Client: The target is an acyl carrier protein from Steroidobacteraceae: MNTPTIEQQILNAFLQVAPDVDPAKLKPEIPFRDQFDFDSMDTLNFAIGLHQQFGIDVPETQYRELASLAKTAAFVRSALQQDGKRSTGPAAT
The starting binder is a nanobody, numbered sequentially: QVQLQESGGGLVQAGGSLRLSCAASGSIDDIDSLTWYRQAPGKQREWVATMHELWGRLYASSVEGRFTLSRDNAKNTVYLQMNSLKPEDTAVYYCNLEYKGTNYWGQGTQVTVSS

Co-folded model of the target and the binder:
């Protein structure tokens, strides 16, 4: 059984929220809302998907860290690196 | 100007393997992405897999675990290794190269998987 990369897992979680998006056209560095109609409910559902996928908590104060694929990957990596310690808000960066 | 040539398609029995190639006329070291799409008769084009410069190798859920992207920079070629093929993988497979904001397309290669 092969474990998908963090990037693949994030993409899978994103596509559950936005299934009509062509992944080849996603620009990882560009905010989702600048590429698609991606609202606050989509962000909430995406955060829930990341929790299910990675076991991490994403408090509402950190939703801006999920604004793009690239930011989400950085956030997830940081959160997994800190697993076994507390999750903290943006001020702890 | 970049030109792309797909190859490696053919007829294979279910459960078999094929390796598709997308050969570029120039260097692929500095590309934005190379993407495989497929289109079965009467269906819309479907995303299969993408090699992003920044995001790495990404796969559609329908092929994840069965298909693998790789590259050979010396040959300016990206490969799609297709294992555990199913009849529903039957399609014309196209590669698309995005380089400096411009998209280049190959002509397609037919893959047919018999049951």
How does it sit?

Consultant: Structures and binding effects here are all computed, so either may be mistaken. In CDR2, Trp55 lies against target Glu7, Pro28, Leu69 and Ala70, while Leu58 meets helical Glu7, Gln8 and Leu11. Framework Trp47 covers target Leu11 and Pro23, and Tyr37 hydrogen-bonds to target Asp22. CDR3's Glu98 forms a salt bridge with target Lys27.

Client: In CDR2, Thr50 grazes target Ala24, Leu54 rests on Glu29, and Arg57 brushes Gln8. Do T50W, L54F and R57Q together favour binding?

Consultant: They are predicted to disfavour it, and no reliable pose emerges. Added bulk may be responsible, but no single mutation can be blamed.

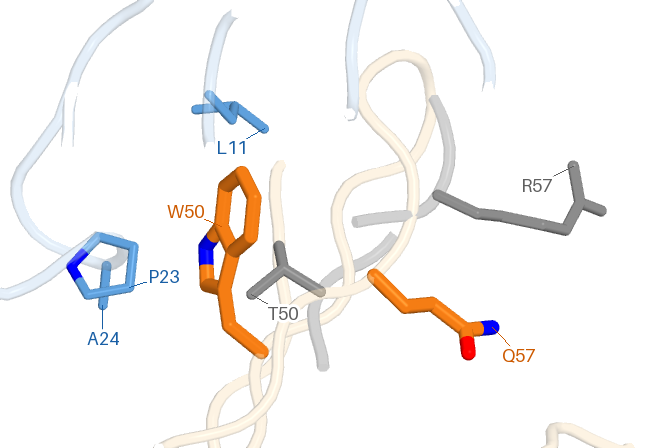
T50W and R57Q near target Leu11, Pro23 and Ala24, with old side chains gray, new ones orange and target residues blue. Here and below, any dashes link polar atoms that lie close in one sampled model; some don't hold up in repeat predictions, and the text doesn't count them.

Client: Take L54N, Y59L and E98L. Leu54 meets target Glu29, Tyr59's backbone bonds to Gln8, and Glu98 pairs with Lys27. Weaker or stronger?

Consultant: Much weaker, the prediction suggests, with no dependable pose. Leucine cannot form the salt bridge, which is one possible cause. We keep the starting design.

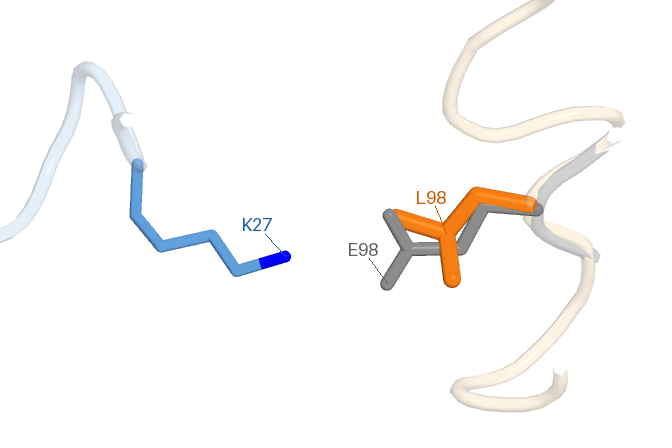
E98L near target Lys27, overlaid on the earlier design's pose.

Client: What's the likely effect of W55F with Y59H? Trp55 contacts target Glu7, Pro28, Leu69 and Ala70; Tyr59 has its backbone bond to Gln8.

Consultant: A predicted gain, making this the working design. Phe55 trades target Ala70 for Ala73. His59 keeps the backbone bond and adds packing and another hydrogen bond with Gln8, while binder Glu64 loses target Gln8 and Asn12. Either the smaller ring or the added Gln8 contacts could explain the gain.

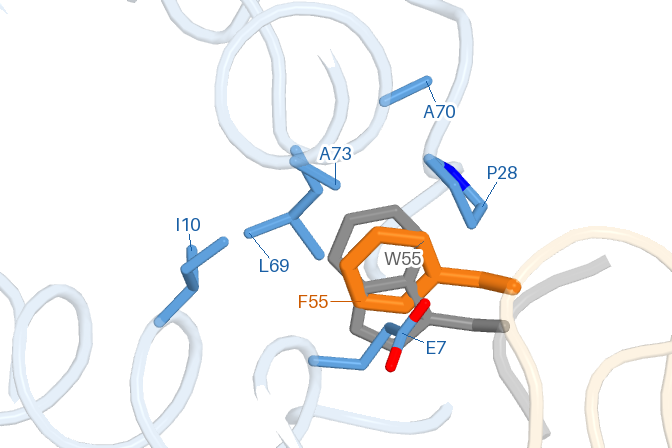
W55F among target Glu7, Pro28, Leu69, Ala70 and Ala73.

Client: Does T50W alone, replacing the threonine that skims target Ala24, make association less stable?

Consultant: Yes, far less stable in the model, which finds no convincing pose. There is probably too little room there for tryptophan's double ring.

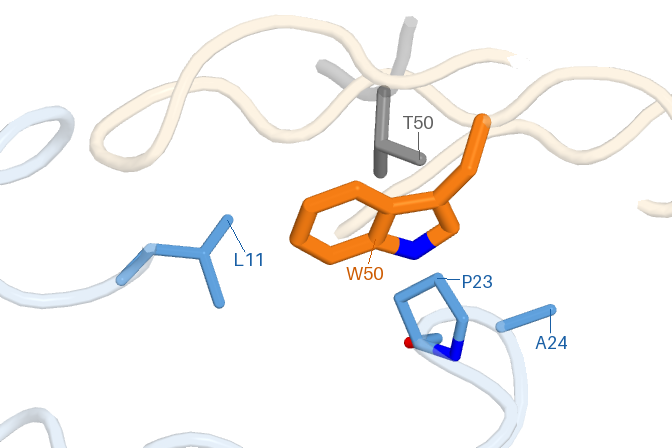
T50W beside target Leu11, Pro23 and Ala24.

Client: Thr35 in CDR1 rests against target Ala24. Would T35I be preferred over the working design?

Consultant: No, the working design is expected to bind far better. The variant has no reliable pose; isoleucine may crowd Ala24, or threonine's hydroxyl may be missed.

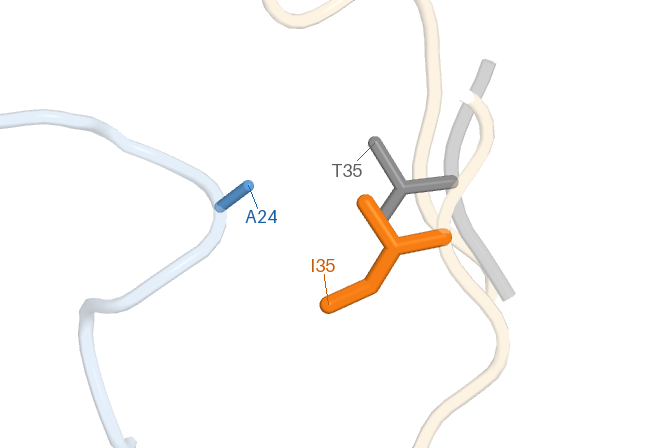
T35I beside target Ala24.

Client: His52 in CDR2 lies against target Pro28. Comment on whether H52Y favours binding.

Consultant: It is predicted to, and we carry it forward. Tyr52 keeps Pro28 and hydrogen-bonds to the backbone of target Leu26, presumably because its longer side chain reaches that loop. This seems to outweigh losing binder Thr35's contact with Ala24 and Tyr37's bond to Asp22.

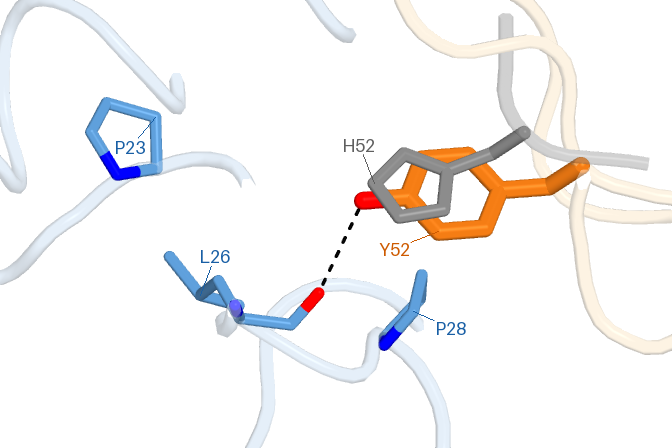
H52Y near target Pro23, Leu26 and Pro28.

Client: Arg57 brushes target Thr5 and Gln8, and Glu98 pairs with Lys27. Is a variant with R57K and E98K a weaker or stronger partner?

Consultant: Much weaker, by prediction, and without a trustworthy pose. Placing a positive charge opposite Lys27 is the likelier culprit, though R57K isn't separately cleared.

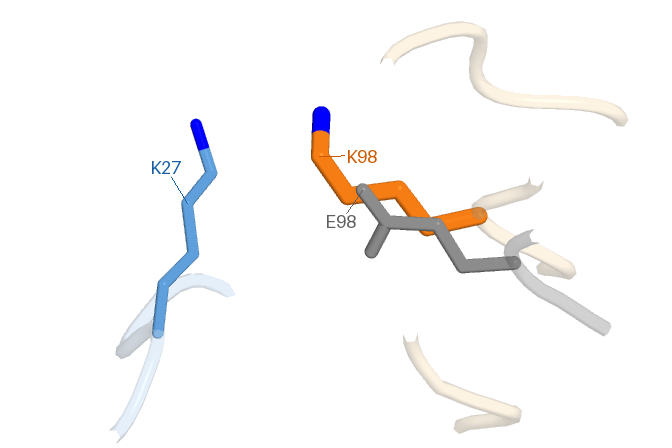
E98K near target Lys27.

Client: What about R57P, H59Y and Y99L? Arg57 grazes target Thr5 and Gln8, His59 bonds to and presses against Gln8, and CDR3's Tyr99 has no lasting contact.

Consultant: Likely a gain in modelled binding, so all three enter the working design. Pro57 only skims Gln8, and Leu99 stays clear. The restored Tyr59 keeps the backbone bond and packing without histidine's extra bond. Binder Glu64 gains target Pro4 and Gln8, while Leu58 loses Gln8. Proline may stiffen CDR2, but the credit can't be divided.

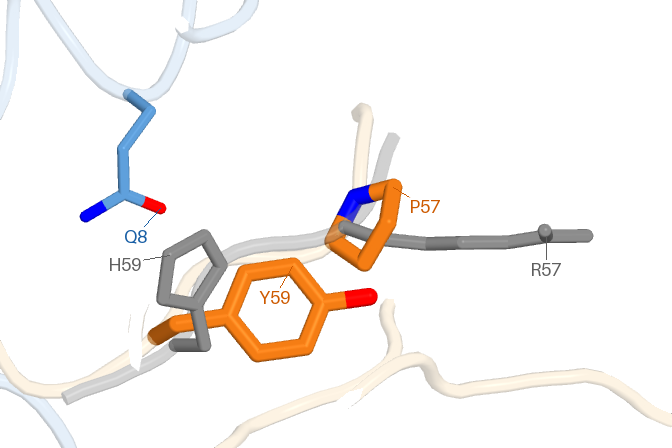
H59Y and R57P near target Gln8.

Client: Phe55 now contacts target Glu7, Pro28, Leu69, Ala70 and Ala73; Leu58 contacts Glu7 and Leu11. Do F55Y and L58Y destabilise association?

Consultant: Yes, computed stability falls. Tyr55 hydrogen-bonds to target Glu29 but leaves Glu7, Leu69 and Ala73, while Tyr58 adds Gln8 and Leu69. The two rings may compete for space around Leu69. We retain the working design.

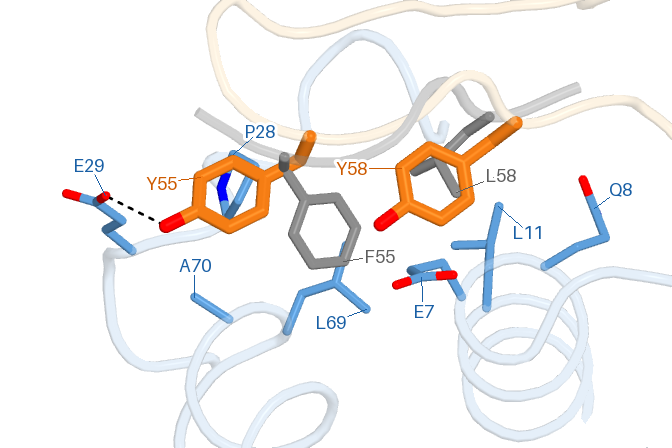
F55Y and L58Y among target Glu7, Gln8, Leu11, Pro28, Glu29 and Leu69.

Client: Would T50L, L54V and F55Y be preferred? Thr50 grazes target Ala24, Leu54 grazes Glu29, and Phe55 occupies the patch around Pro28 and Leu69.

Consultant: No, the working design is predicted to bind much better. Leu50 meets target Pro23 and Ala24, Val54 still grazes Glu29, and Tyr55 keeps phenylalanine's contacts while bonding to Leu69's backbone. Binder Trp47 loses Ala24, but the contacts don't explain so large a drop.

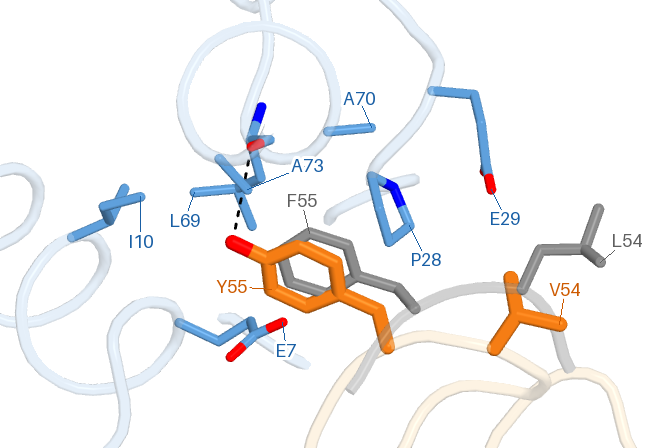
F55Y and L54V near target Glu7, Pro28, Glu29, Leu69 and Ala70.

Client: Leu54 and Pro57 only brush target Glu29 and Gln8, respectively. Do L54K and P57N favour or disfavour binding?

Consultant: Neither, in the prediction, so we leave them out. Lys54 forms no lasting pair with Glu29, Asn57 skims target Thr5 and Gln8, and binder Glu64 loses Pro4. Both positions seem peripheral, and proline at 57 looks dispensable.

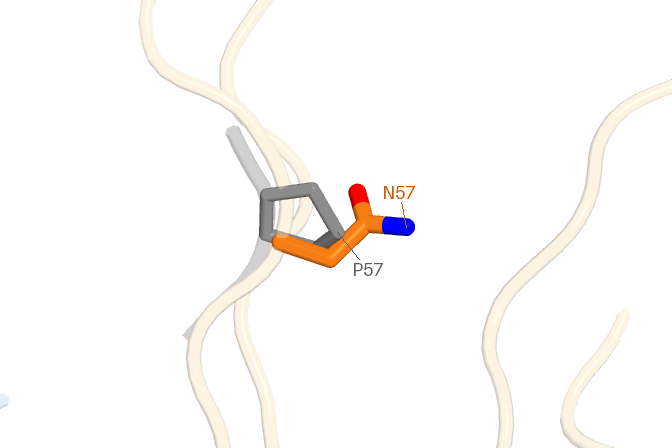
P57N, with no target residue close enough to draw.

Client: Gly56 in CDR2 has a glancing contact with target Glu7. Does G56P make a weaker or stronger partner?

Consultant: Stronger, it appears from the model, and it joins the working design. Pro56 settles against Glu7, although Phe55 loses target Ala73. The ring offers surface that glycine lacks and may hold the loop in a suitable shape.

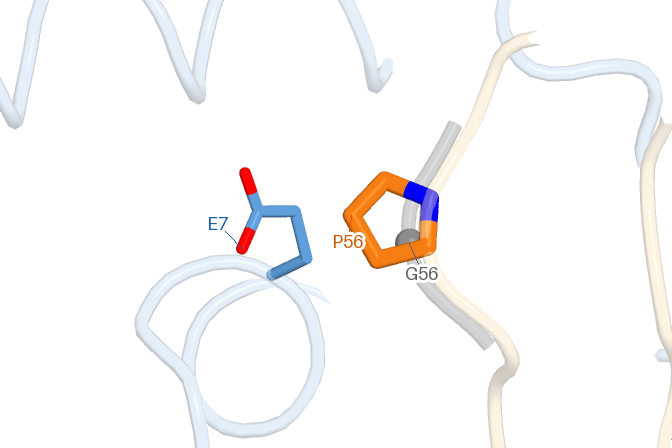
G56P beside target Glu7.

Client: Asp29 in CDR1 has no consistent target contact. What's the likely effect of D29A?

Consultant: No real change in predicted binding, and it isn't adopted. The alanine also stays clear of the target, which probably explains the indifference.

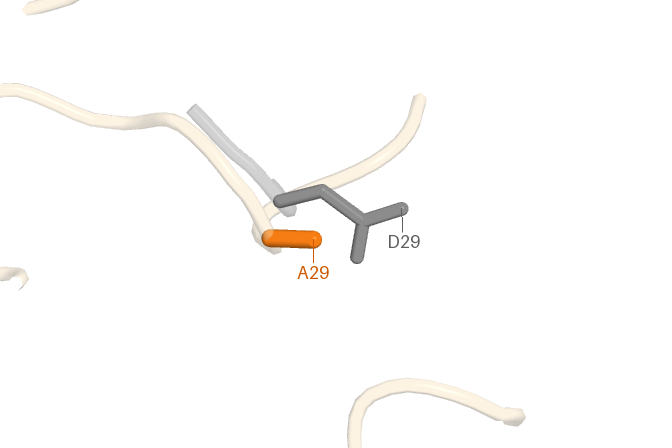
D29A, with no target residue close enough to draw.

Client: Thr50 now has no stable contact, while Tyr52 bonds to target Leu26's backbone and lies against Pro28. Do T50I and Y52P make association less stable?

Consultant: Yes, the computed loss is large, with no credible pose. Proline cannot supply tyrosine's hydrogen bond and may distort CDR2; isoleucine could also crowd its surroundings.

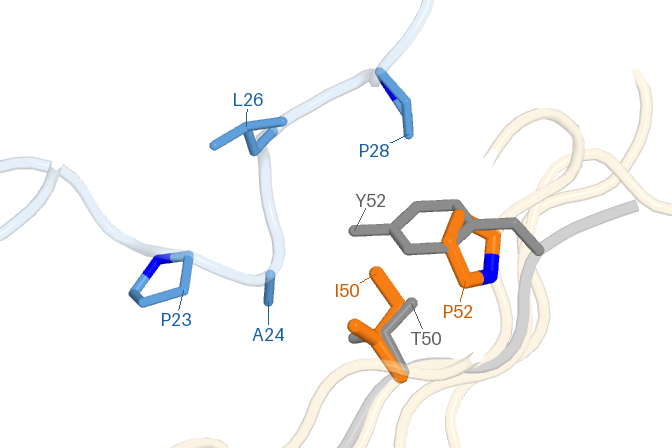
Y52P and T50I near target Pro23, Ala24, Leu26 and Pro28, overlaid on the earlier design's pose.

Client: Would T50N with E98T be preferred, given that Thr50 holds no contact and Glu98 pairs with target Lys27?

Consultant: No, the working design is expected to bind far better. Asn50 just reaches target Pro23 and Ala24, and Thr98 makes no lasting contact. Binder Tyr52 gains Lys27 but loses its Leu26 bond. Losing both polar anchors plausibly explains the drop, though neither mutation is isolated.

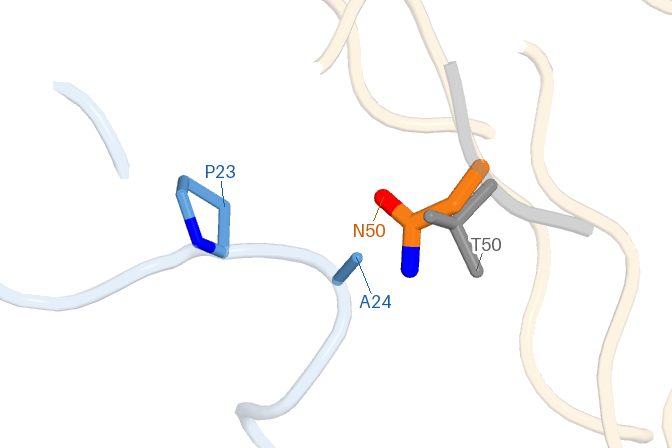
T50N near target Pro23 and Ala24.

Client: Phe55 lies against target Glu7, Pro28, Leu69 and Ala70. Does F55P favour binding?

Consultant: It disfavours predicted binding. Pro55 retains only Pro28, apparently being too short to span the patch.

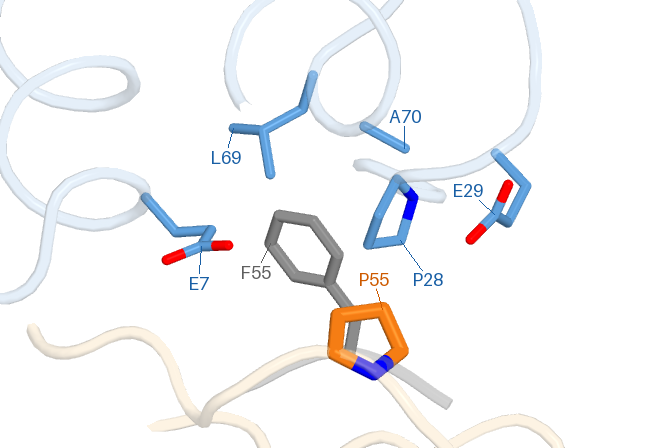
F55P near target Glu7, Pro28, Glu29, Leu69 and Ala70.

Client: Which design is best overall, and what does this target want?

Consultant: The working design, carrying H52Y, W55F, G56P, R57P and Y99L, is predicted to bind far better than the start, with a confidently modelled interface: QVQLQESGGGLVQAGGSLRLSCAASGSIDDIDSLTWYRQAPGKQREWVATMYELFPPLYASSVEGRFTLSRDNAKNTVYLQMNSLKPEDTAVYYCNLELKGTNYWGQGTQVTVSS

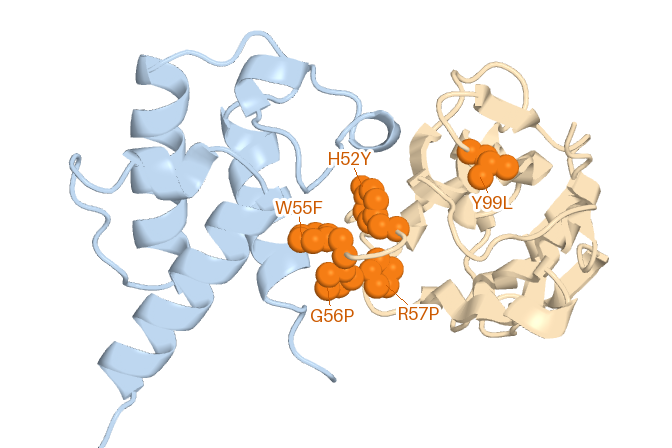
The whole final complex, with the target pale blue, the binder pale orange and side chains that differ from the start as orange spheres.

Consultant: The predictions favour a CDR2 with tyrosine at 52 reaching target Leu26's backbone, phenylalanine at 55 spanning Pro28 and Leu69, and proline at 56 against Glu7. Binder Leu58, Tyr59 and Glu64 cover the target helix bearing Glu7, Gln8 and Leu11, while Trp47 and Tyr37 lie over Pro23 and Ala24 between them.

They also favour keeping Glu98 opposite target Lys27 and threonine at binder position 50. Every variant replacing either fares worse, although only T50W is tested alone. Avoid isoleucine at 35 and proline at 55, and be wary of tyrosine at 55, which appears only in losing combinations despite its extra hydrogen bond. Binder positions 29, 54 and 57 look more forgiving.